A lysine on one strand of TssD, the type VI secretion system tube protein of Rapidithrix thailandica, marks a site that also includes glutamates, arginines and a phenylalanine. The binder considered here is a nanobody, numbered sequentially along its chain rather than by an antibody convention. All structures are computed, and every binding outcome is inferred from them, not measured.

Target sequence: MSFLAQLSLEEEVYNVIHCTYHFEQDVDRNHKPSGIPRGGRITLLIEARGNSELLRWMVDPAHTKDGKITFFRRDEHARLFHLRFQKAYCIEYHEHFNHDSNVPMQIQLCISVQKMHAEKAAFENKWPVTL

Starting nanobody: QVQLVESGGGLVQPGGRLRLSCAASGFTSSTWDTQWYRQSPGTERELVAAILATNTFTDYGDSVKGRFTISRDNAKTTVYLEMNSLKPEDTATYYCSANDVSGDYWGRGTQVTVSS

Structure prediction before any mutation:
């Protein structure tokens, strides 16, 4: 199975199959920004590790985690790309249980992070998200 | 405080070999990733090799693939770069880098010179 990235959540590491994040901002009638950007949501499809740590994270609304995602492609200066986040809540958790033990279990997560940092280019631009 | 200390650089003849070491200290968890970078005067720093926390991923720069091997000894918290079949174009300052959830860290570098 090919993996896009590796997710580190404190002491646990997970193989990432799919990762997206999104930012948006409301606009007025003239299509100009009318509020503060919303974001810090990361959707992940990961390979299960056979423990309940992620489910325990999901069901505890006060529990936050720090982490990073290291992407297996190089930036323009031949560096690995890292996305870091602090104070992440797990806000969606979907796990498919399969009767067939030959199919690896996958978990889809959505996390909401207080802070997120990324270098967008090899030249050191950082992702400007603070919530 | 995370610290990275490189050693093992030196002068070697073309076709020779060296082993670089990066002693890491101050990490509070085992989920740190590491890389070796190099830089010659007048050039940009380039990735030489990377190894991630679980040792499930290694990667190499195209110019060193097949000649260099990165490895990691978690018991000694040390990262190695085995350099074989060295060429004059491998002459550079080699830097150890590490990444955890808190940030990126760099060593001071060790010089490798490949010359007759």

Each variant is built on and compared with the reference, the best design so far.

The first swap, L52S, shortens a CDR2 leucine that rests against target Q6, T70 and F72. It renders the binder no more or less sticky in the prediction, and is set aside. The serine only grazes Q6 and F72, suggesting that the leucine's packing contributes little here.

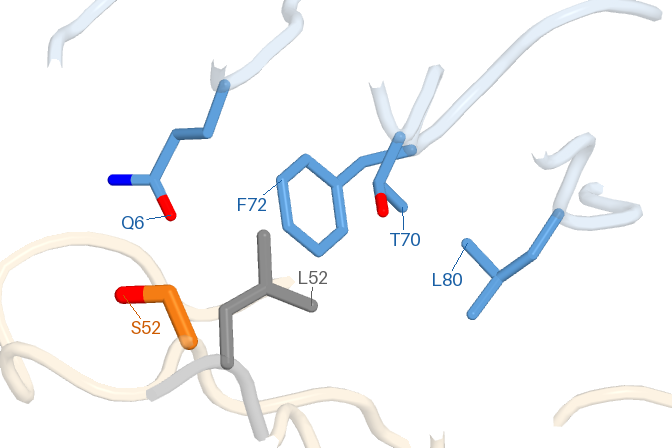
L52S is shown beside target Q6, T70, F72 and L80, with the old side chain gray, the new one orange and target residues blue. Only one of the repeated predictions is pictured each time, with dashes for its possible hydrogen bonds; some don't hold up in repeat predictions, and the text doesn't count them.

D33L replaces a CDR1 aspartate that forms a salt bridge with the target lysine, K68, and a hydrogen bond with T70. The predicted verdict is unfavorable. The variant cannot be placed reliably on the target, plausibly because leucine, though similar in size, can make neither polar interaction.

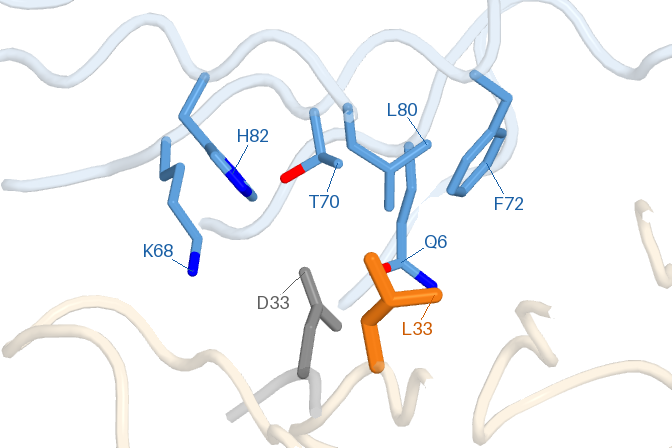
D33L is shown among target Q6, K68, T70 and F72.

S29Y enlarges a CDR1 serine that scarcely reaches target E10 and E11. When it is applied, binding should strengthen greatly, and the variant becomes the reference. The tyrosine lies against both glutamates, and binder S30 gains a backbone hydrogen bond to E11. The ring probably covers a stretch of target loop that serine is too short to use.

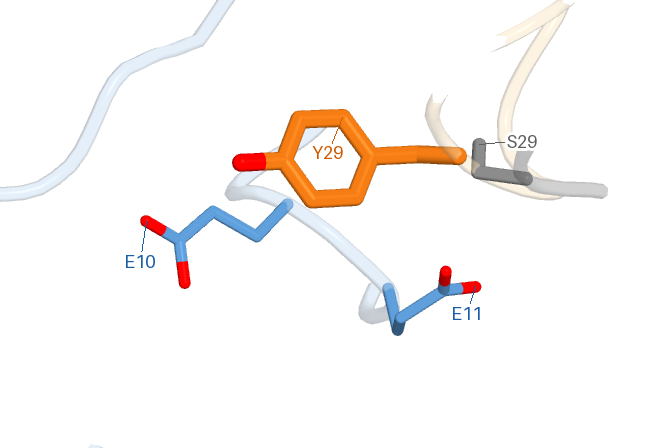
S29Y is shown next to target E10 and E11.

D100L alters a CDR3 residue whose backbone bonds to target R84. If it is introduced, the expected result is impairment. That bond survives, and binder T54 and V101 gain bonds to target Q6 and R84, respectively, while binder S30 loses its backbone bond to E11. Removing negative charge near basic target residues may be the cost, though these mixed changes do not settle it.

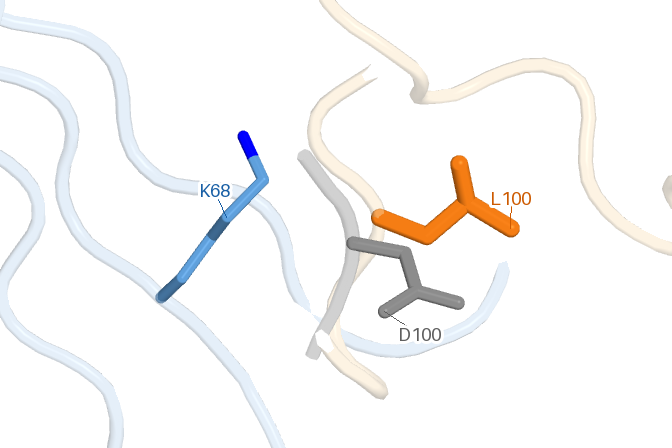
D100L is shown with target K68.

G103L adds a side chain to a CDR3 glycine that also meets target R84 through its backbone. The swap leaves the modelled binder less sticky. The bond remains, so the contacts offer no explanation; the loop may depend on glycine's conformational freedom.

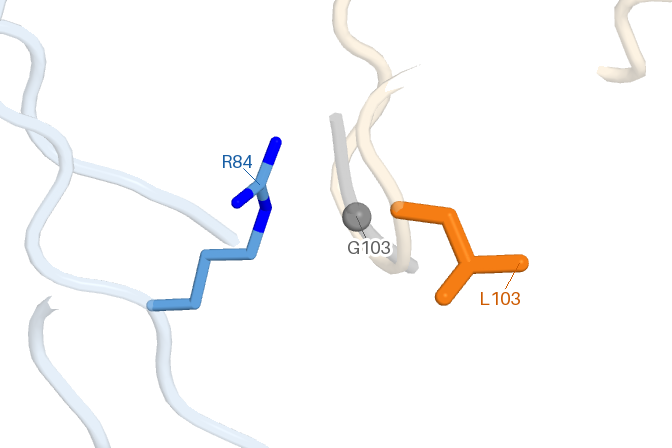
G103L is shown with target R84.

S30N+D33Y changes the serine bonded to target E11 and the aspartate paired with target K68 and T70. The computed verdict is strongly unfavorable, and no dependable binding geometry emerges. Loss of the salt bridge would agree with D33L, but the two swaps cannot be separated.

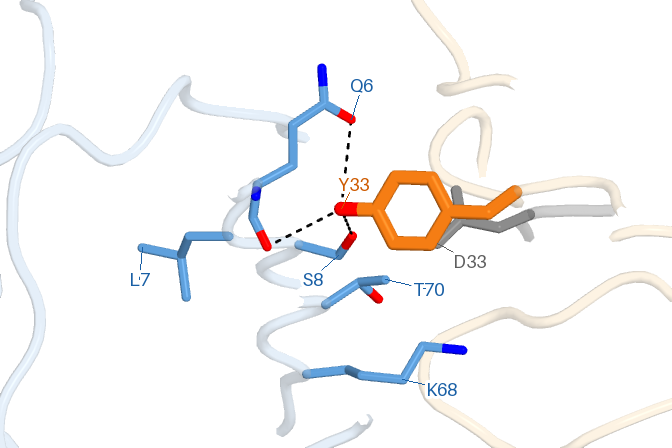
D33Y is shown among target Q6, S8, K68 and T70.

Y29F removes only the hydroxyl from the ring lying against target E10 and E11. With this swap, predicted binding weakens sharply, and the binder's position becomes uncertain. The ring's polar tip seems to matter beside these acids, although the reference shows no hydrogen bond from it.

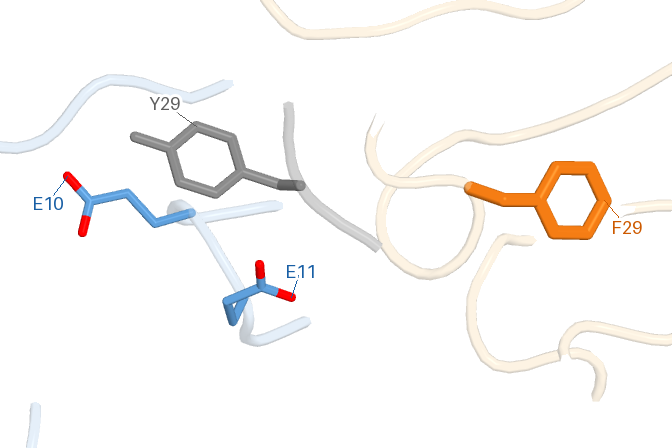
Y29F is laid onto the earlier design's pose beside target E10 and E11.

Y29K instead offers those same target glutamates a flexible, positive side chain. The expected result is severe impairment, again without a reliable placement. Complementary charge apparently cannot substitute for a flat, polar ring.

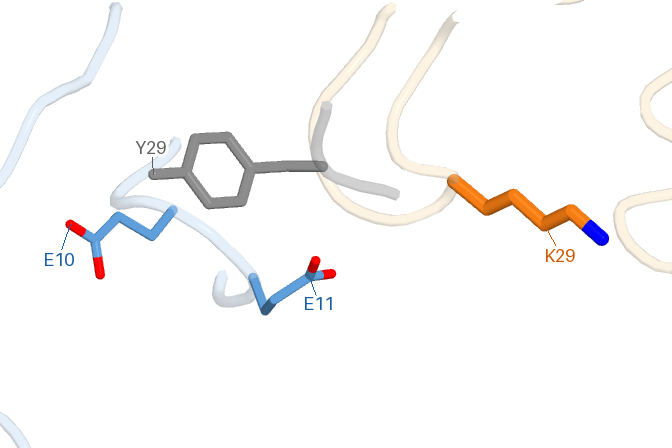
Y29K is overlaid on the earlier design's pose, with target E10 and E11.

F57N+N99S replaces a CDR2 phenylalanine touching target F72 and a CDR3 asparagine that both contacts and bonds to target H82. The pair makes the binder stickier in the prediction and joins S29Y in the reference. N57 keeps the F72 contact and adds a hydrogen bond to target N15, while S99 preserves the H82 interactions. Elsewhere, binder D33 gains a bond to target Q6, binder L47 and L52 add packing, and binder S30 releases E11. The new polar pairing may help, but neither swap is tested alone.

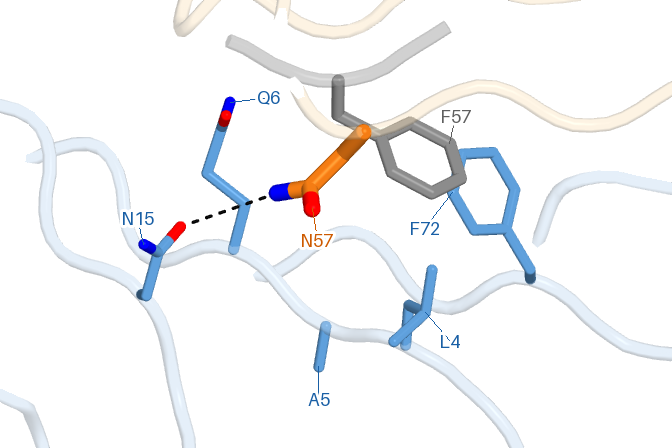
F57N is shown near target L4, Q6, N15 and F72.

T31A+T54D removes two threonines: the first bonds to the backbone of target E10 and touches E11 and V13, while the second bonds to target Q6 and touches V13. The predicted verdict is neutral, and the reference stands. A31 makes only glancing contact, whereas D54 still bonds to Q6. Bonds gained by binder S30 and V101 may offset the losses.

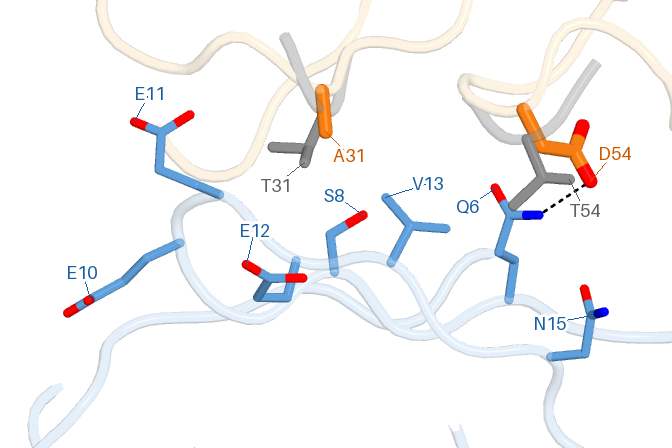
T31A+T54D is shown with target Q6, E10, E11 and V13.

D33W+L52S exchanges the aspartate that engages target Q6, K68 and T70, along with the leucine over Q6, T70 and F72. Once both are applied, binding should weaken drastically. No trustworthy complex results. Since L52S alone is tolerated in the starting design, the bulky, uncharged tryptophan is the likelier cause.

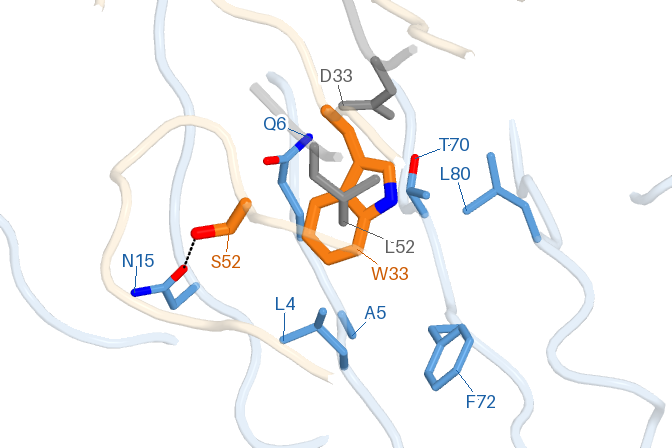
D33W+L52S is shown among target Q6, T70, F72 and L80.

T54N+D100N+D104S alters the threonine at target Q6 and two aspartates that hold target R84, D100 through its backbone and D104 by a salt bridge. The prediction is heavy impairment, with no settled docking. Stripping two negative charges from around the arginine is a reasonable explanation, though no swap is isolated.

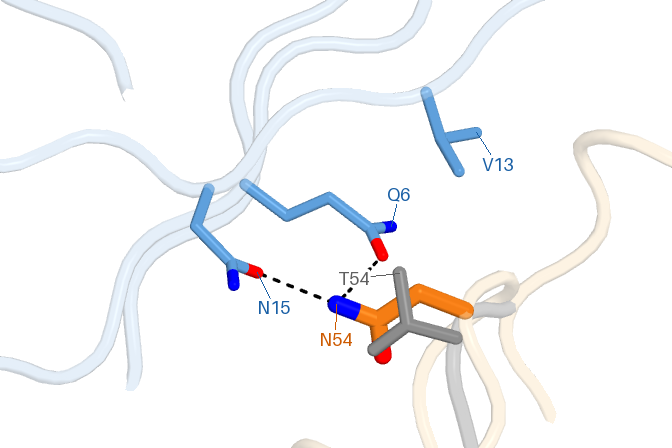
T54N is shown with target Q6, V13 and N15.

V101I slightly enlarges a CDR3 valine that sits against target G67. It leaves the modelled binder about as sticky as before and is not retained at this point. Isoleucine also reaches target S8, E10 and D66, but touching this largely polar surface appears to add little by itself.

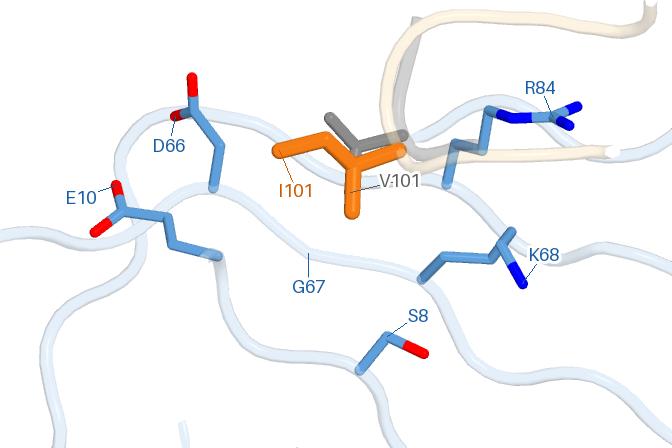
V101I is shown among target S8, E10, D66 and G67.

L52T+D59V+D100E changes the leucine over target Q6, T70 and F72, the CDR2 aspartate that touches F72 and pairs with target R74, and the aspartate whose backbone meets R84. The computed verdict is unfavorable. T52 bonds to Q6 and E100 keeps the backbone bond, but V59 merely rests on F72 and R74. The lost salt bridge is one plausible cause among several rearrangements.

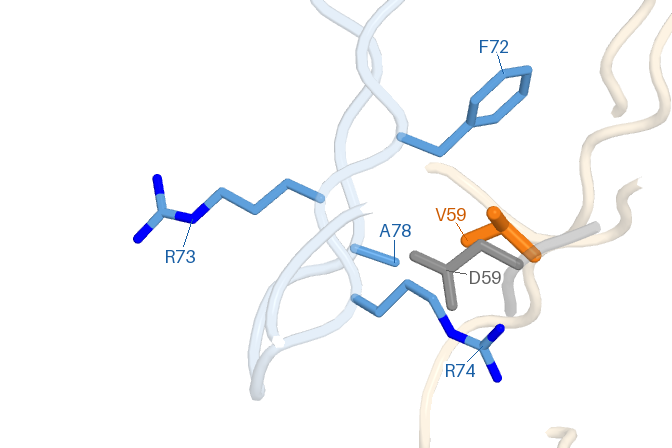
D59V is shown beside target F72, R73, R74 and A78.

S102D places an acid at a CDR3 position that only brushes target R84. With it, binding should persist essentially unchanged, so the reference stays. The aspartate forms no salt bridge, probably because it is poorly placed to reach the arginine.

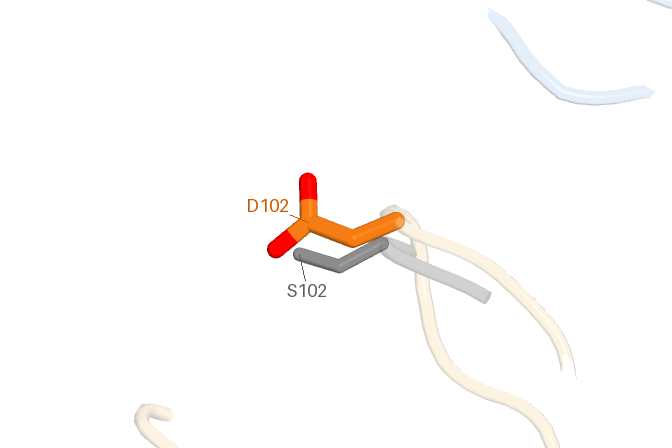
S102D is shown with no target residue close enough to be drawn.

Y29H+V101I changes the ring on target E10 and E11 and the valine on target G67. No appreciable change in binding is expected, and the pair is set aside. H29 and binder S30 bond to E11, while I101 touches target D66, G67 and K68. Histidine, like tyrosine, is a ring able to donate a hydrogen bond, which may explain why it is tolerated where phenylalanine and lysine are not.

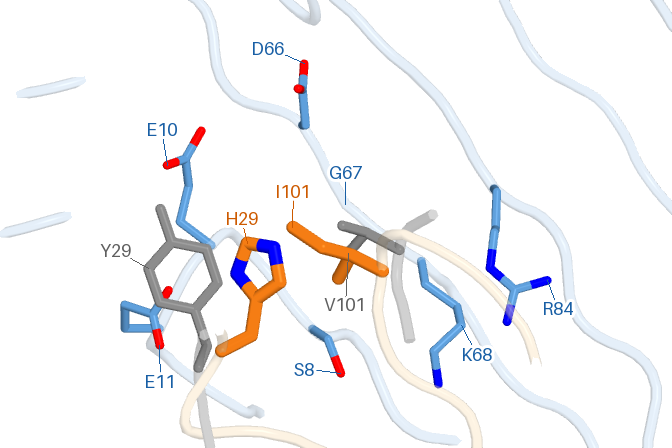
Y29H+V101I is shown with target E10, E11, D66, G67 and K68.

W32Y+T54D+V101I replaces a CDR1 tryptophan with no consistent target contact, the threonine at target Q6 and V13, and the valine at G67. Together they render the binder stickier in the prediction, and all are kept. Y32 likewise lacks a stable partner, D54 bonds to and lies against Q6, and I101 touches target E10, D66 and G67. The last two swaps appear earlier in neutral variants, so Y32 may help indirectly by shaping its loop, but the contacts do not explain the gain.

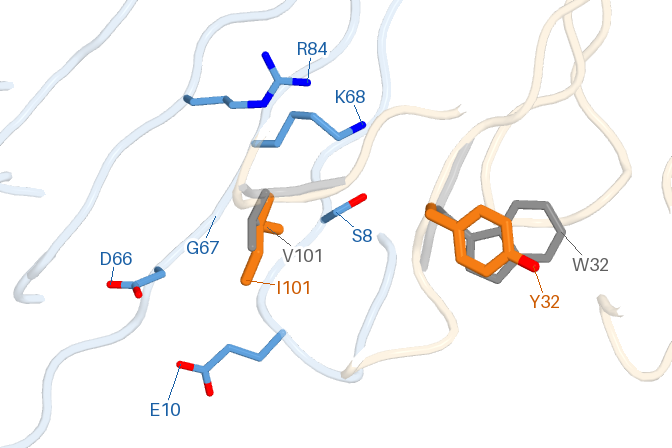
W32Y and V101I are shown with target E10, D66, G67 and K68.

The best design overall is therefore S29Y+W32Y+T54D+F57N+N99S+V101I. It is predicted to bind far better than the starting nanobody, although its interface is modelled with only moderate confidence.

Final nanobody: QVQLVESGGGLVQPGGRLRLSCAASGFTYSTYDTQWYRQSPGTERELVAAILADNTNTDYGDSVKGRFTISRDNAKTTVYLEMNSLKPEDTATYYCSASDISGDYWGRGTQVTVSS

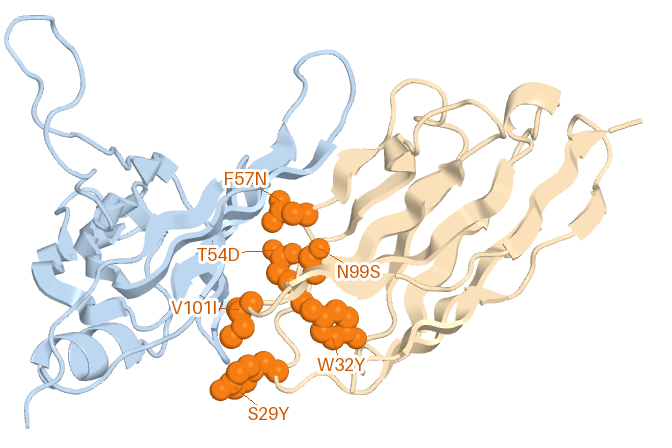
The final complex is shown with the target pale blue, the binder pale orange and side chains that differ from the start as orange spheres.

The predictions favor a binder that meets the target's basic residues with well-placed acids: D33 at K68 most clearly and, on evidence from combined swaps, D59 at R74 and D104 at R84. Beside target E10 and E11, they favor a polar ring at binder position 29, with histidine an apparent alternative to tyrosine. Small polar side chains at binder positions 54, 57 and 99 suit the surface around target Q6, F72 and H82, while positions 52, 101 and 102 tolerate the single swaps tried. They disfavor bulky uncharged residues at binder position 33, phenylalanine or lysine at 29, and leucine in place of D100 or G103, where the CDR3 backbone holds the target's R84.